User: What chemical problem does this site on the DNA-binding transcriptional activator DecR pose?

Reply: It offers a strand edge, whose backbone needs hydrogen-bond partners, beside a helical surface mixing greasy and polar side chains. A binder has to suit both. All structures and effects here are computed predictions, and none rests on a binding measurement.

User: The target sequence is MLDKTDRALLMLLQQDCTLSLQTLAESVNLTSTPCWKRLKRLEEDGYIRARVALLDNELLGLGLTAFVLLKTQQHNSGWYQAFTGIVSEMPEVLSFYRMTGEYDYLMQVQVADMKSYDDFYKRLVNGIPGLVDVTSSFAMERIKYTTALPLSL

The starting minibinder is SDRLRARYFFPLRDPDTGALLDAEVEFQFRMQGGEPVATSATLRLRDAAGNTARSDVSPAEAFRIMEEALQ

Structure prediction before any mutation:
């Protein structure tokens, strides 16, 4: 359902969502009205989920990034709903995935330091029975990070 | 089960040589009254040449090592 013009608009917006309607329209060889209609449709159809600022975690004192693998012996739906509900409400958790392979879940956690991480860890494991392995790897360097999806025309 | 393994992988700088080591701490926890209680900890180190060392440490010392390393 996306055409070449729609993809071009999305590529521009994911780099800088503050671009004016006029700038967007000119970039894809449209006048403002047809460009606005496309943007409205892209939003209504859910291709554009949100517009947000990207913040600098180092300047904000949130310099410790952890990638956390979890293994559980609990596999029933009640446990799953309780566990995912708890994790989804933890602001330290930036992403959370159910995984294939040896571990059942992966999460990315952003905190200030090891003491803050330990506080998060205690909250995580205190309310969740059946965790048998929690493996934390701390990132040494963020070489690449982007929210931009690899779109093509 | 009431047992939980927690492993932490982090960089550790050798205070004598300045070399950056790959460090792993592994805790064993038991759940007691809904709280995780650390019962043992093991520190494993690997240098750039692939040499490894292992030592048992108290859980308190293991946590302090990680906290200092990640400042």
């Amino acid at each position: 359902m996306l055409d070449k013009t729609d993809r071009a608009l999305l590529m521009l917006l994911q780099q800088d969502c503050t671009l004016s309607l006029q700038t967007l329209a000119e970039s894809v060889n449209l006048t403002s009205t047809p460009c606005w209609k496309r943007l409205k449709r892209l939003e209504e159809d859910g291709y554009i989920r949100a517009r947000v600022a990207l913040l600098d975690n180092e300047l904000l004192g949130l310099g410790l990034t952890a990638f956390v693998l979890l293994k559980t012996q609990q596999h029933n739906s009640g446990w799953y709903q309780a566990f995912t509900g708890i994790v989804s409400e933890m602001p330290e958790v930036l992403s959370f995935y159910r995984m294939t392979g040896e571990y059942d879940y992966l999460m990315q956690v952003q905190v200030a330091d090891m003491k803050s991480y330990d506080d998060f860890y205690k909250r995580l494991v205190n309310g969740i029975p059946g965790l048998v392995d929690v493996t934390s790897s701390f990132a040494m360097e963020r070489i690449k990070y982007t929210t931009a999806l690899p779109l093509s025309l | 089960s009431d047992r939980l393994r927690a492993r932490y992988f982090f960089p550790l700088r050798d205070p004598d040589t300045g070399a950056l080591l790959d460090a792993e701490v592994e805790f064993q926890f038991r759940m007691q009254g809904g709280e995780p209680v650390a019962t043992s900890a093991t520190l494993r180190l690997r240098d750039a040449a692939g040499n490894t060392a292992r030592s048992d440490v108290s859980p308190a010392e293991a946590f302090r090592i990680m906290e200092e390393a990640l400042q």

The first step changes binder arginine 5 to leucine, proline 36 to glutamine and methionine 66 to tyrosine. What happens?

Reply: Arg5 pairs its backbone with target Val132 and Val134 and forms a salt bridge with Asp133. Pro36 touches target Val125, and Met66 touches Met114. The modelled interface deteriorates, and no reliable pose emerges to explain why. The starting design remains the running best.

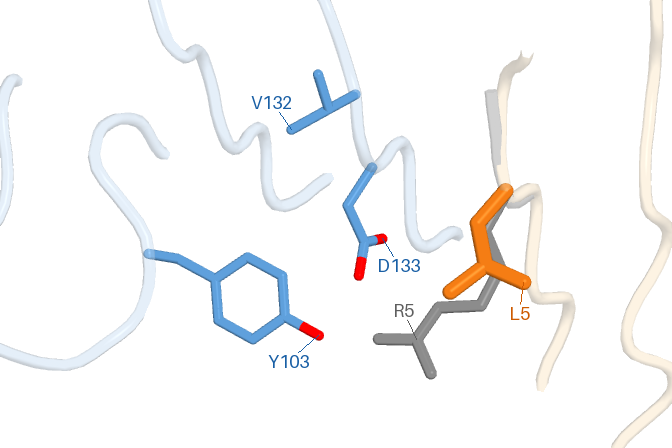
Arginine 5 to leucine near target Tyr103, Val132 and Asp133, with the old side chain gray, the new one orange and target residues blue. Each close-up shows one of several predicted models, with close polar atoms joined by dashes; the description keeps to bonds found in a majority of the models.

User: What about arginine 5 to glutamate, phenylalanine 10 to tyrosine and methionine 31 to phenylalanine?

Reply: Arg5 bridges to target Asp133, while Phe10 and Met31 only graze target Phe138 and Val125. This variant is predicted to bind worse. Glu5 keeps the backbone pairing but puts a negative charge beside Asp133. That repulsion may outweigh Phe31's new packing on Val125 and a replacement salt bridge from binder Arg7.

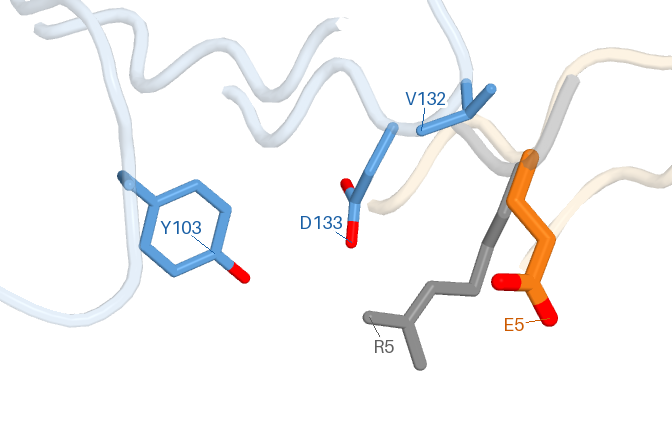
Arginine 5 to glutamate near target Tyr103, Val132 and Asp133.

User: And leucine 70 to phenylalanine?

Reply: Leu70, in the binder's helix, rests on target Met114 and Phe138. The modelled interface holds level, so Leu70 stays. The ring adds target Leu64, but binder Ala6 and Glu67 lose contacts, perhaps cancelling the gain.

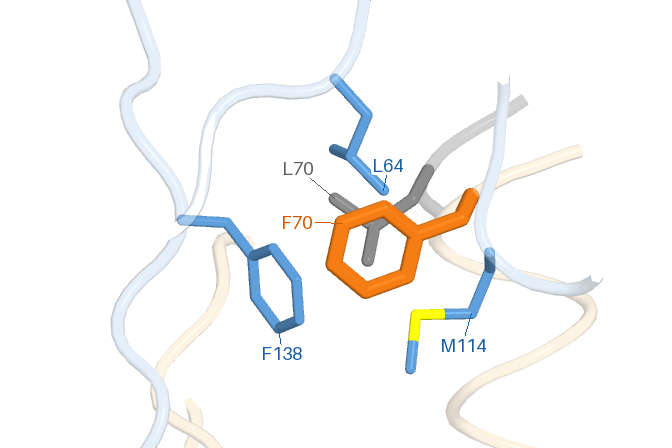
Leucine 70 to phenylalanine near target Leu64, Met114 and Phe138.

User: How do leucine 4 to isoleucine, arginine 5 to glycine and phenylalanine 29 to tyrosine fare?

Reply: Leu4 nestles against target Val125 and Leu131 through Val134, Arg5 pairs with that strand, and Phe29 brushes Tyr121. Predicted binding is worse. Tyr29 packs against Tyr121, but Ile4 retains only Val125 and Gly5 only its backbone bond to Val134. This end of the binder's strand probably loosens.

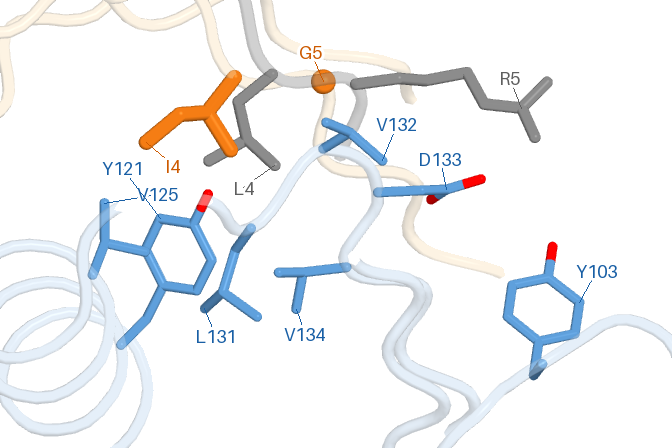
Leucine 4 to isoleucine and arginine 5 to glycine near target Tyr121, Val125 and Leu131 through Val134.

User: Next come phenylalanine 9 to serine, arginine 54 to serine and glutamate 67 to aspartate.

Reply: Phe9 covers target Thr135 and Ser137 and pairs its backbone with Ser136 and Phe138. Arg54 has no lasting target contact, and Glu67 touches Met114. The modelled interface deteriorates, with no trustworthy pose. Lost packing at binder position 9 is one possible cause.

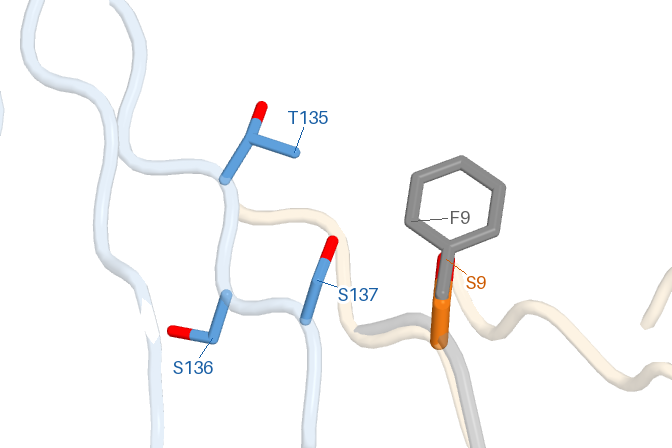
Phenylalanine 9 to serine near target Thr135, Ser136 and Ser137.

User: What does alanine 6 to serine do?

Reply: Ala6 lies against target Tyr121. The modelled interface improves, making this the running best. Ser6 keeps the packing and adds a hydrogen bond to Tyr121, and binder Phe29 now settles against that tyrosine too. A small hydroxyl seems to supply a polar partner without crowding.

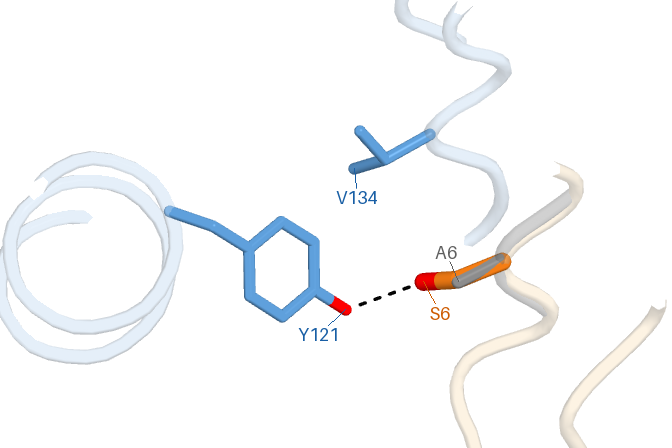
Alanine 6 to serine near target Tyr121 and Val134.

User: And serine 55 to alanine?

Reply: Ser55 has no steady contact with the target. Predicted binding is essentially unchanged, and the substitution is dropped. Ala55 also stays clear, and a new backbone hydrogen bond between binder Ser1 and target Gln73 brings no evident benefit.

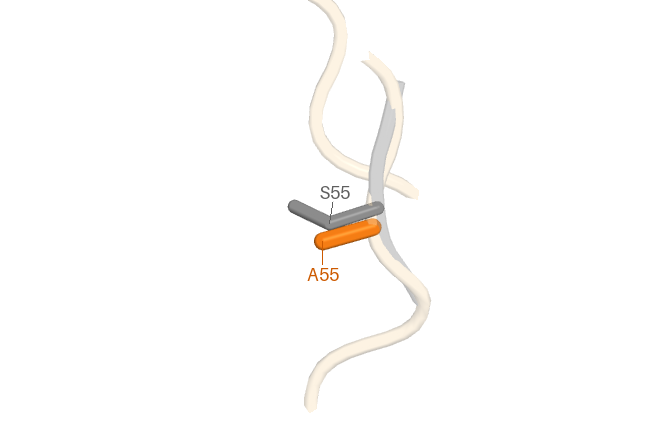
Serine 55 to alanine, with no target residue close enough to draw.

User: What about serine 6 to tyrosine, phenylalanine 9 to valine and phenylalanine 63 to histidine?

Reply: Ser6 bonds to target Tyr121, Phe9 covers Thr135 and Ser137, and Phe63 touches Asp118. The design is predicted to bind far worse, and its placement is uncertain. Tyrosine may be too bulky for binder position 6, but any of the three could be responsible.

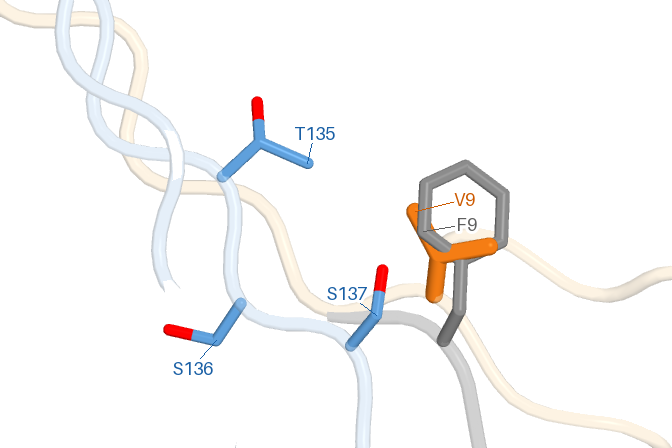
Phenylalanine 9 to valine near target Thr135, Ser136 and Ser137.

User: Does glutamate 35 to aspartate matter?

Reply: Glu35 hydrogen-bonds to target Asn126. The modelled interface is much the same, and Glu35 stays. The shorter carboxylate still makes the bond.

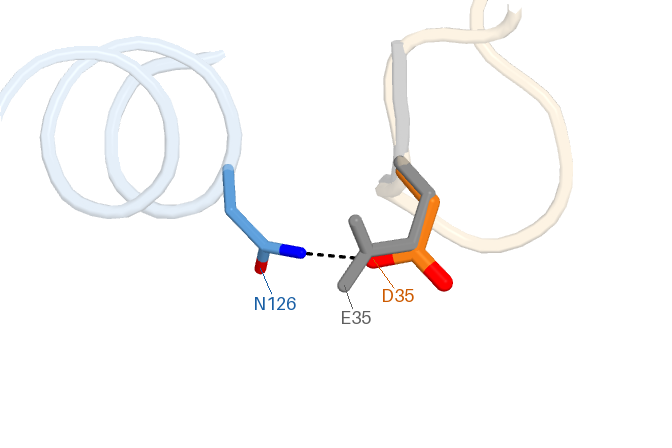
Glutamate 35 to aspartate near target Asn126.

User: And glutamate 35 to glutamine?

Reply: The same bond to target Asn126 is at stake. Predicted binding again holds steady, leaving the running best as it is. Gln35 hardly reaches Asn126, suggesting that this bond contributes little.

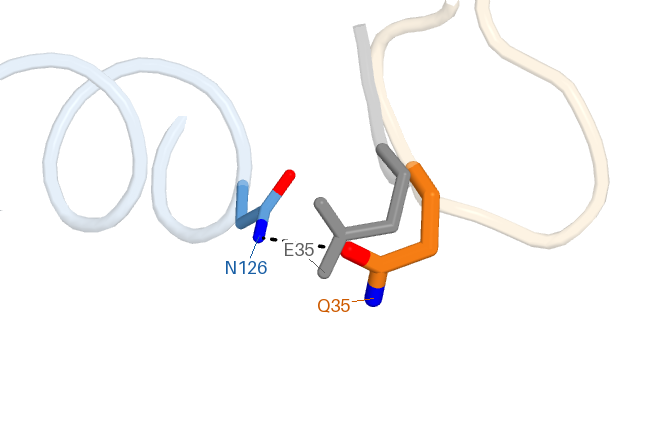
Glutamate 35 to glutamine near target Asn126.

User: What comes of proline 11 to isoleucine, proline 36 to phenylalanine and alanine 62 to glycine?

Reply: Pro11 touches target Met140, Pro36 touches Val125, and Ala62 has no stable target contact. The modelled interface neither improves nor deteriorates, so none is kept. Ile11 and Phe36 preserve the packing, and Phe36 adds a backbone hydrogen bond to target Asn126. Contacts lost by binder Phe9, Leu20 and Glu35 may offset that, as may glycine's poor fit in a helix.

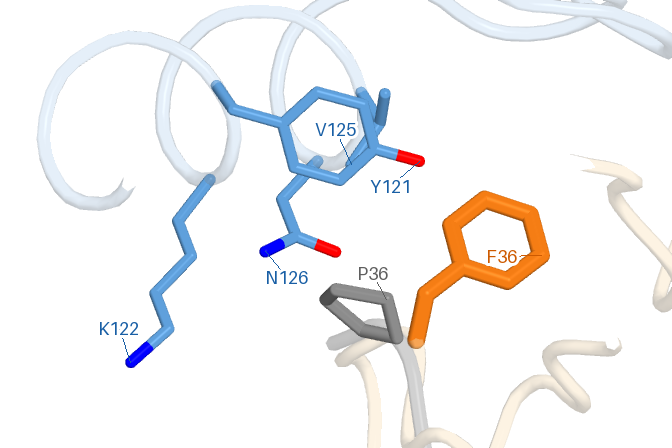
Proline 36 to phenylalanine near target Tyr121, Lys122, Val125 and Asn126.

User: How about leucine 20 to alanine?

Reply: Leu20 leans on target Met140. Predicted binding shows no real change, and Leu20 remains. Ala20 loses the contact, which therefore looks dispensable.

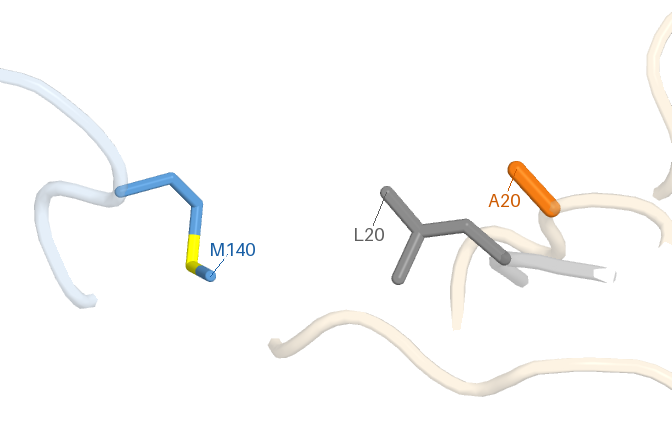
Leucine 20 to alanine near target Met140.

User: What about proline 11 to isoleucine, phenylalanine 29 to glutamate and proline 36 to phenylalanine?

Reply: The old residues touch target Met140, Tyr121 and Val125, respectively. The modelled interface improves greatly, and all three enter the running best. Glu29 packs against Tyr121 and hydrogen-bonds to it, as binder Ser6 does. Ile11 keeps Met140, while Phe36 keeps Val125 and bonds through its backbone to Asn126. Those two brought no gain alongside Gly62, which points toward Glu29, a good acceptor for a tyrosine hydroxyl. Still, no variant isolates it.

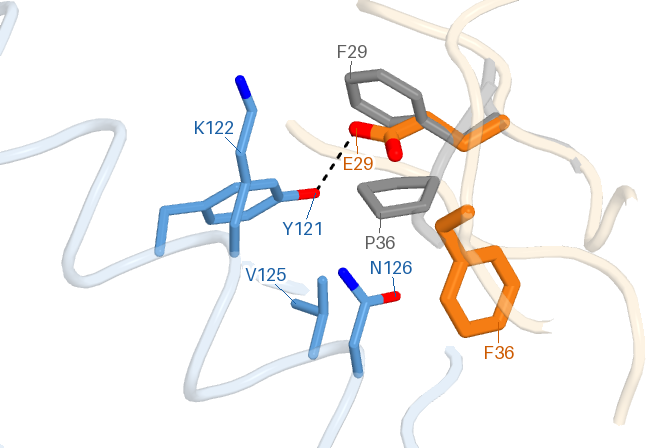
Proline 36 to phenylalanine and phenylalanine 29 to glutamate near target Tyr121, Lys122, Val125 and Asn126.

User: And glutamate 67 to tyrosine?

Reply: Glu67 lies against target Met114. The variant is predicted to bind about as well and is set aside. Tyr67 also touches Met114, but binder Phe63 loses Met114 and Asp118, so the ring seems to trade one contact for others.

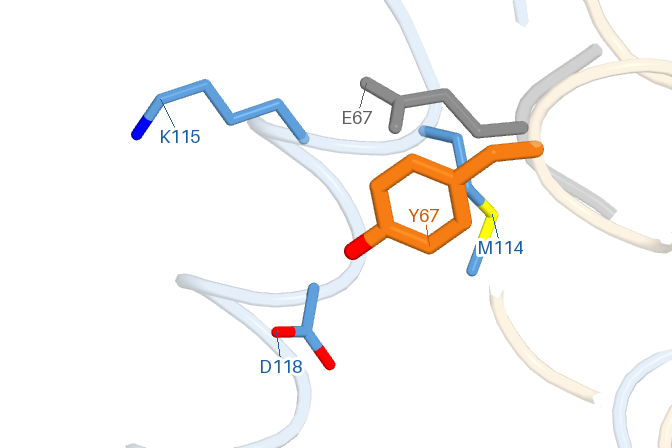
Glutamate 67 to tyrosine near target Met114, Lys115 and Asp118.

User: Take arginine 5 to phenylalanine, methionine 66 to aspartate and glutamate 67 to lysine.

Reply: Arg5 bridges to target Asp133, and Met66 and Glu67 cover Met114. The modelled interface deteriorates sharply. Phe5 keeps the backbone pairing, with binder Arg7 taking over the salt bridge but sitting near target Lys71, a like charge. Asp66 and Lys67 scarcely reach Met114, binder Phe63 loses it, and Phe9 loses its backbone bond to target Phe138. Uncovering the greasy methionine probably contributes.

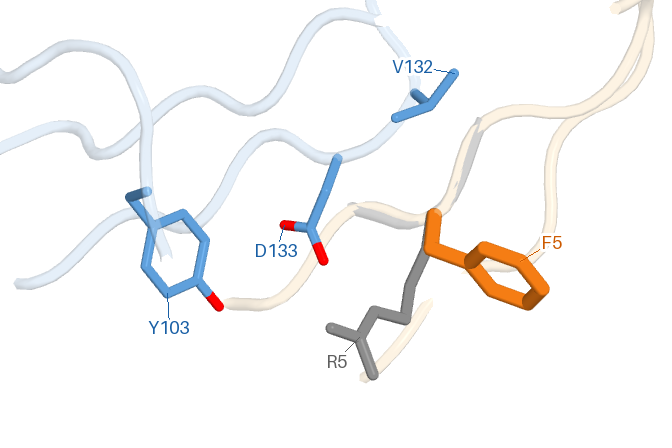
Arginine 5 to phenylalanine near target Tyr103, Val132 and Asp133.

User: What follows from arginine 7 to aspartate, phenylalanine 9 to histidine and phenylalanine 63 to arginine?

Reply: Arg7 hydrogen-bonds to target Tyr103 and Thr135, Phe9 covers Thr135 and Ser137, and Phe63 touches Met114 and Asp118. Predicted binding is worse. Backbone pairing survives, but Asp7 loses both side-chain bonds and His9 loses Thr135. Arg63 exchanges its packing for a salt bridge with Asp118, apparently too little compensation.

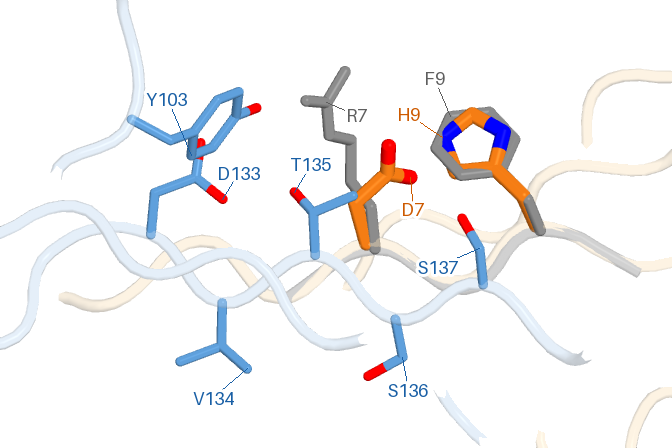
Arginine 7 to aspartate and phenylalanine 9 to histidine near target Tyr103 and Asp133 through Ser137.

User: And leucine 4 to tyrosine, serine 6 to glutamine and leucine 70 to isoleucine?

Reply: Leu4 sits against target Val125 and Leu131 through Asp133, Ser6 bonds to Tyr121, and Leu70 touches Met114 and Phe138. The design is predicted to bind much worse. Tyr4 and Gln6 both hydrogen-bond to Tyr121, while Ile70 swaps Met114 for target Leu64. The contacts hardly explain so large a drop, though crowding around Tyr121 is possible.

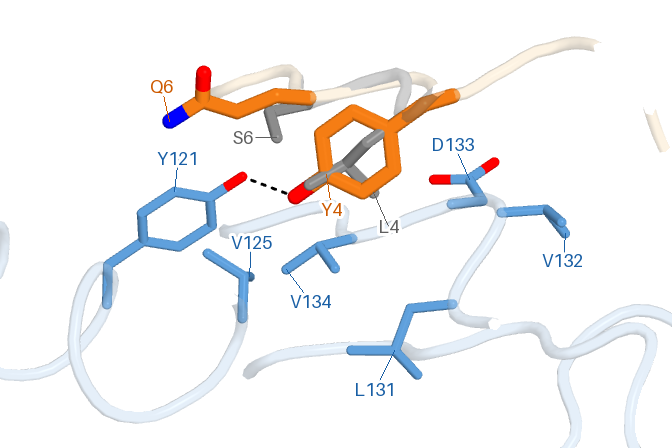
Leucine 4 to tyrosine and serine 6 to glutamine near target Tyr121, Val125 and Leu131 through Val134.

User: What about phenylalanine 9 to leucine alone?

Reply: Phe9 covers target Thr135 and Ser137 and pairs with Ser136 and Phe138. The modelled interface stays comparable, and Phe9 is retained. Leu9 reproduces all those contacts, so an aromatic ring appears unnecessary.

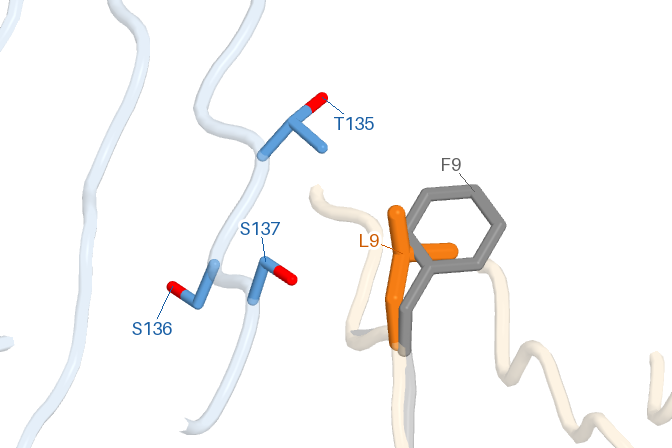
Phenylalanine 9 to leucine near target Thr135, Ser136 and Ser137.

User: And serine 6 to tryptophan, phenylalanine 9 to leucine and leucine 70 to lysine?

Reply: Ser6 bonds to target Tyr121, Phe9 lies along Thr135 through Phe138, and Leu70 touches Met114 and Phe138. The modelled interface deteriorates severely. Trp6 packs against Tyr121 and Val134 without the hydrogen bond, Leu9 loses its backbone bond to Phe138, and Lys70 touches only target Leu64. Since Leu9 alone is tolerated, Trp6, Lys70 or both are the likelier cause.

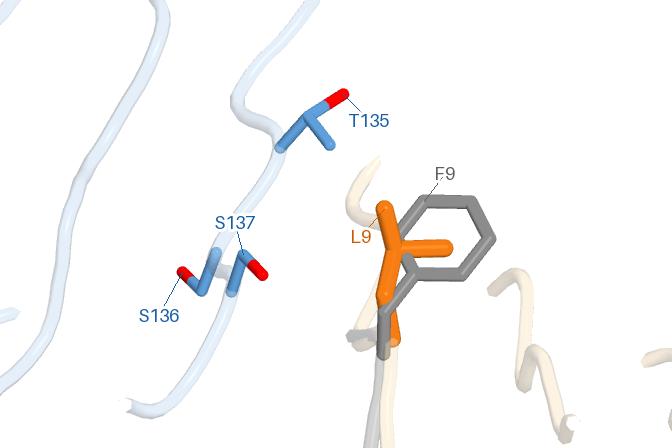
Phenylalanine 9 to leucine near target Thr135, Ser136 and Ser137.

User: Which design is best overall?

Reply: The one carrying alanine 6 to serine, proline 11 to isoleucine, phenylalanine 29 to glutamate and proline 36 to phenylalanine. It is predicted to bind far better than the start, with a confidently modelled interface.

Its sequence is SDRLRSRYFFILRDPDTGALLDAEVEFQERMQGGEFVATSATLRLRDAAGNTARSDVSPAEAFRIMEEALQ

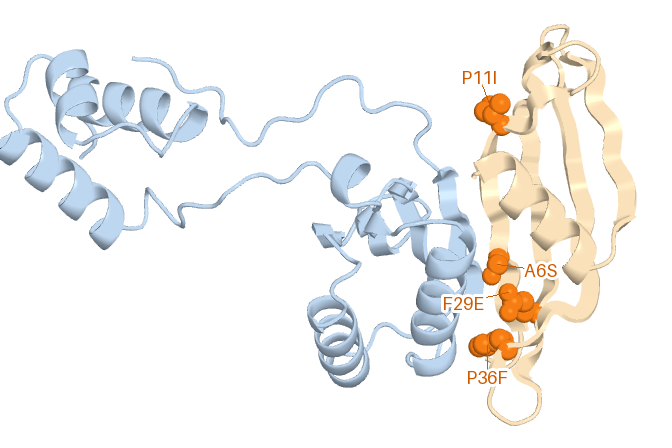
The whole final complex, with the target pale blue, the binder pale orange and side chains that differ from the start as orange spheres.

User: So what does this target want from a binder?

Reply: The predictions favor a binder strand whose positions 5, 7 and 9 pair with the backbone of target Val132 through Phe138. Along it, they favor Leu4 against target Val125 and Leu131, Arg5 facing Asp133, Arg7 reaching Tyr103 and Thr135, and phenylalanine or leucine at position 9. Binder Tyr8, never varied, packs against target Met114, Tyr117 and Phe138.

Target Tyr121 appears to want polar partners: a small serine at binder position 6, the only gain traced to a single substitution, and glutamate at 29, which arrives with Ile11 and Phe36. Around target Met114 and Phe138, the predictions favor nonpolar cover from binder positions 63, 66 and 70. Binder positions 20, 35 and 55 look tolerant.

They disfavor removing either arginine, enlarging position 6, and placing charges at 63, 66 or 70, although these warnings all come from combined substitutions.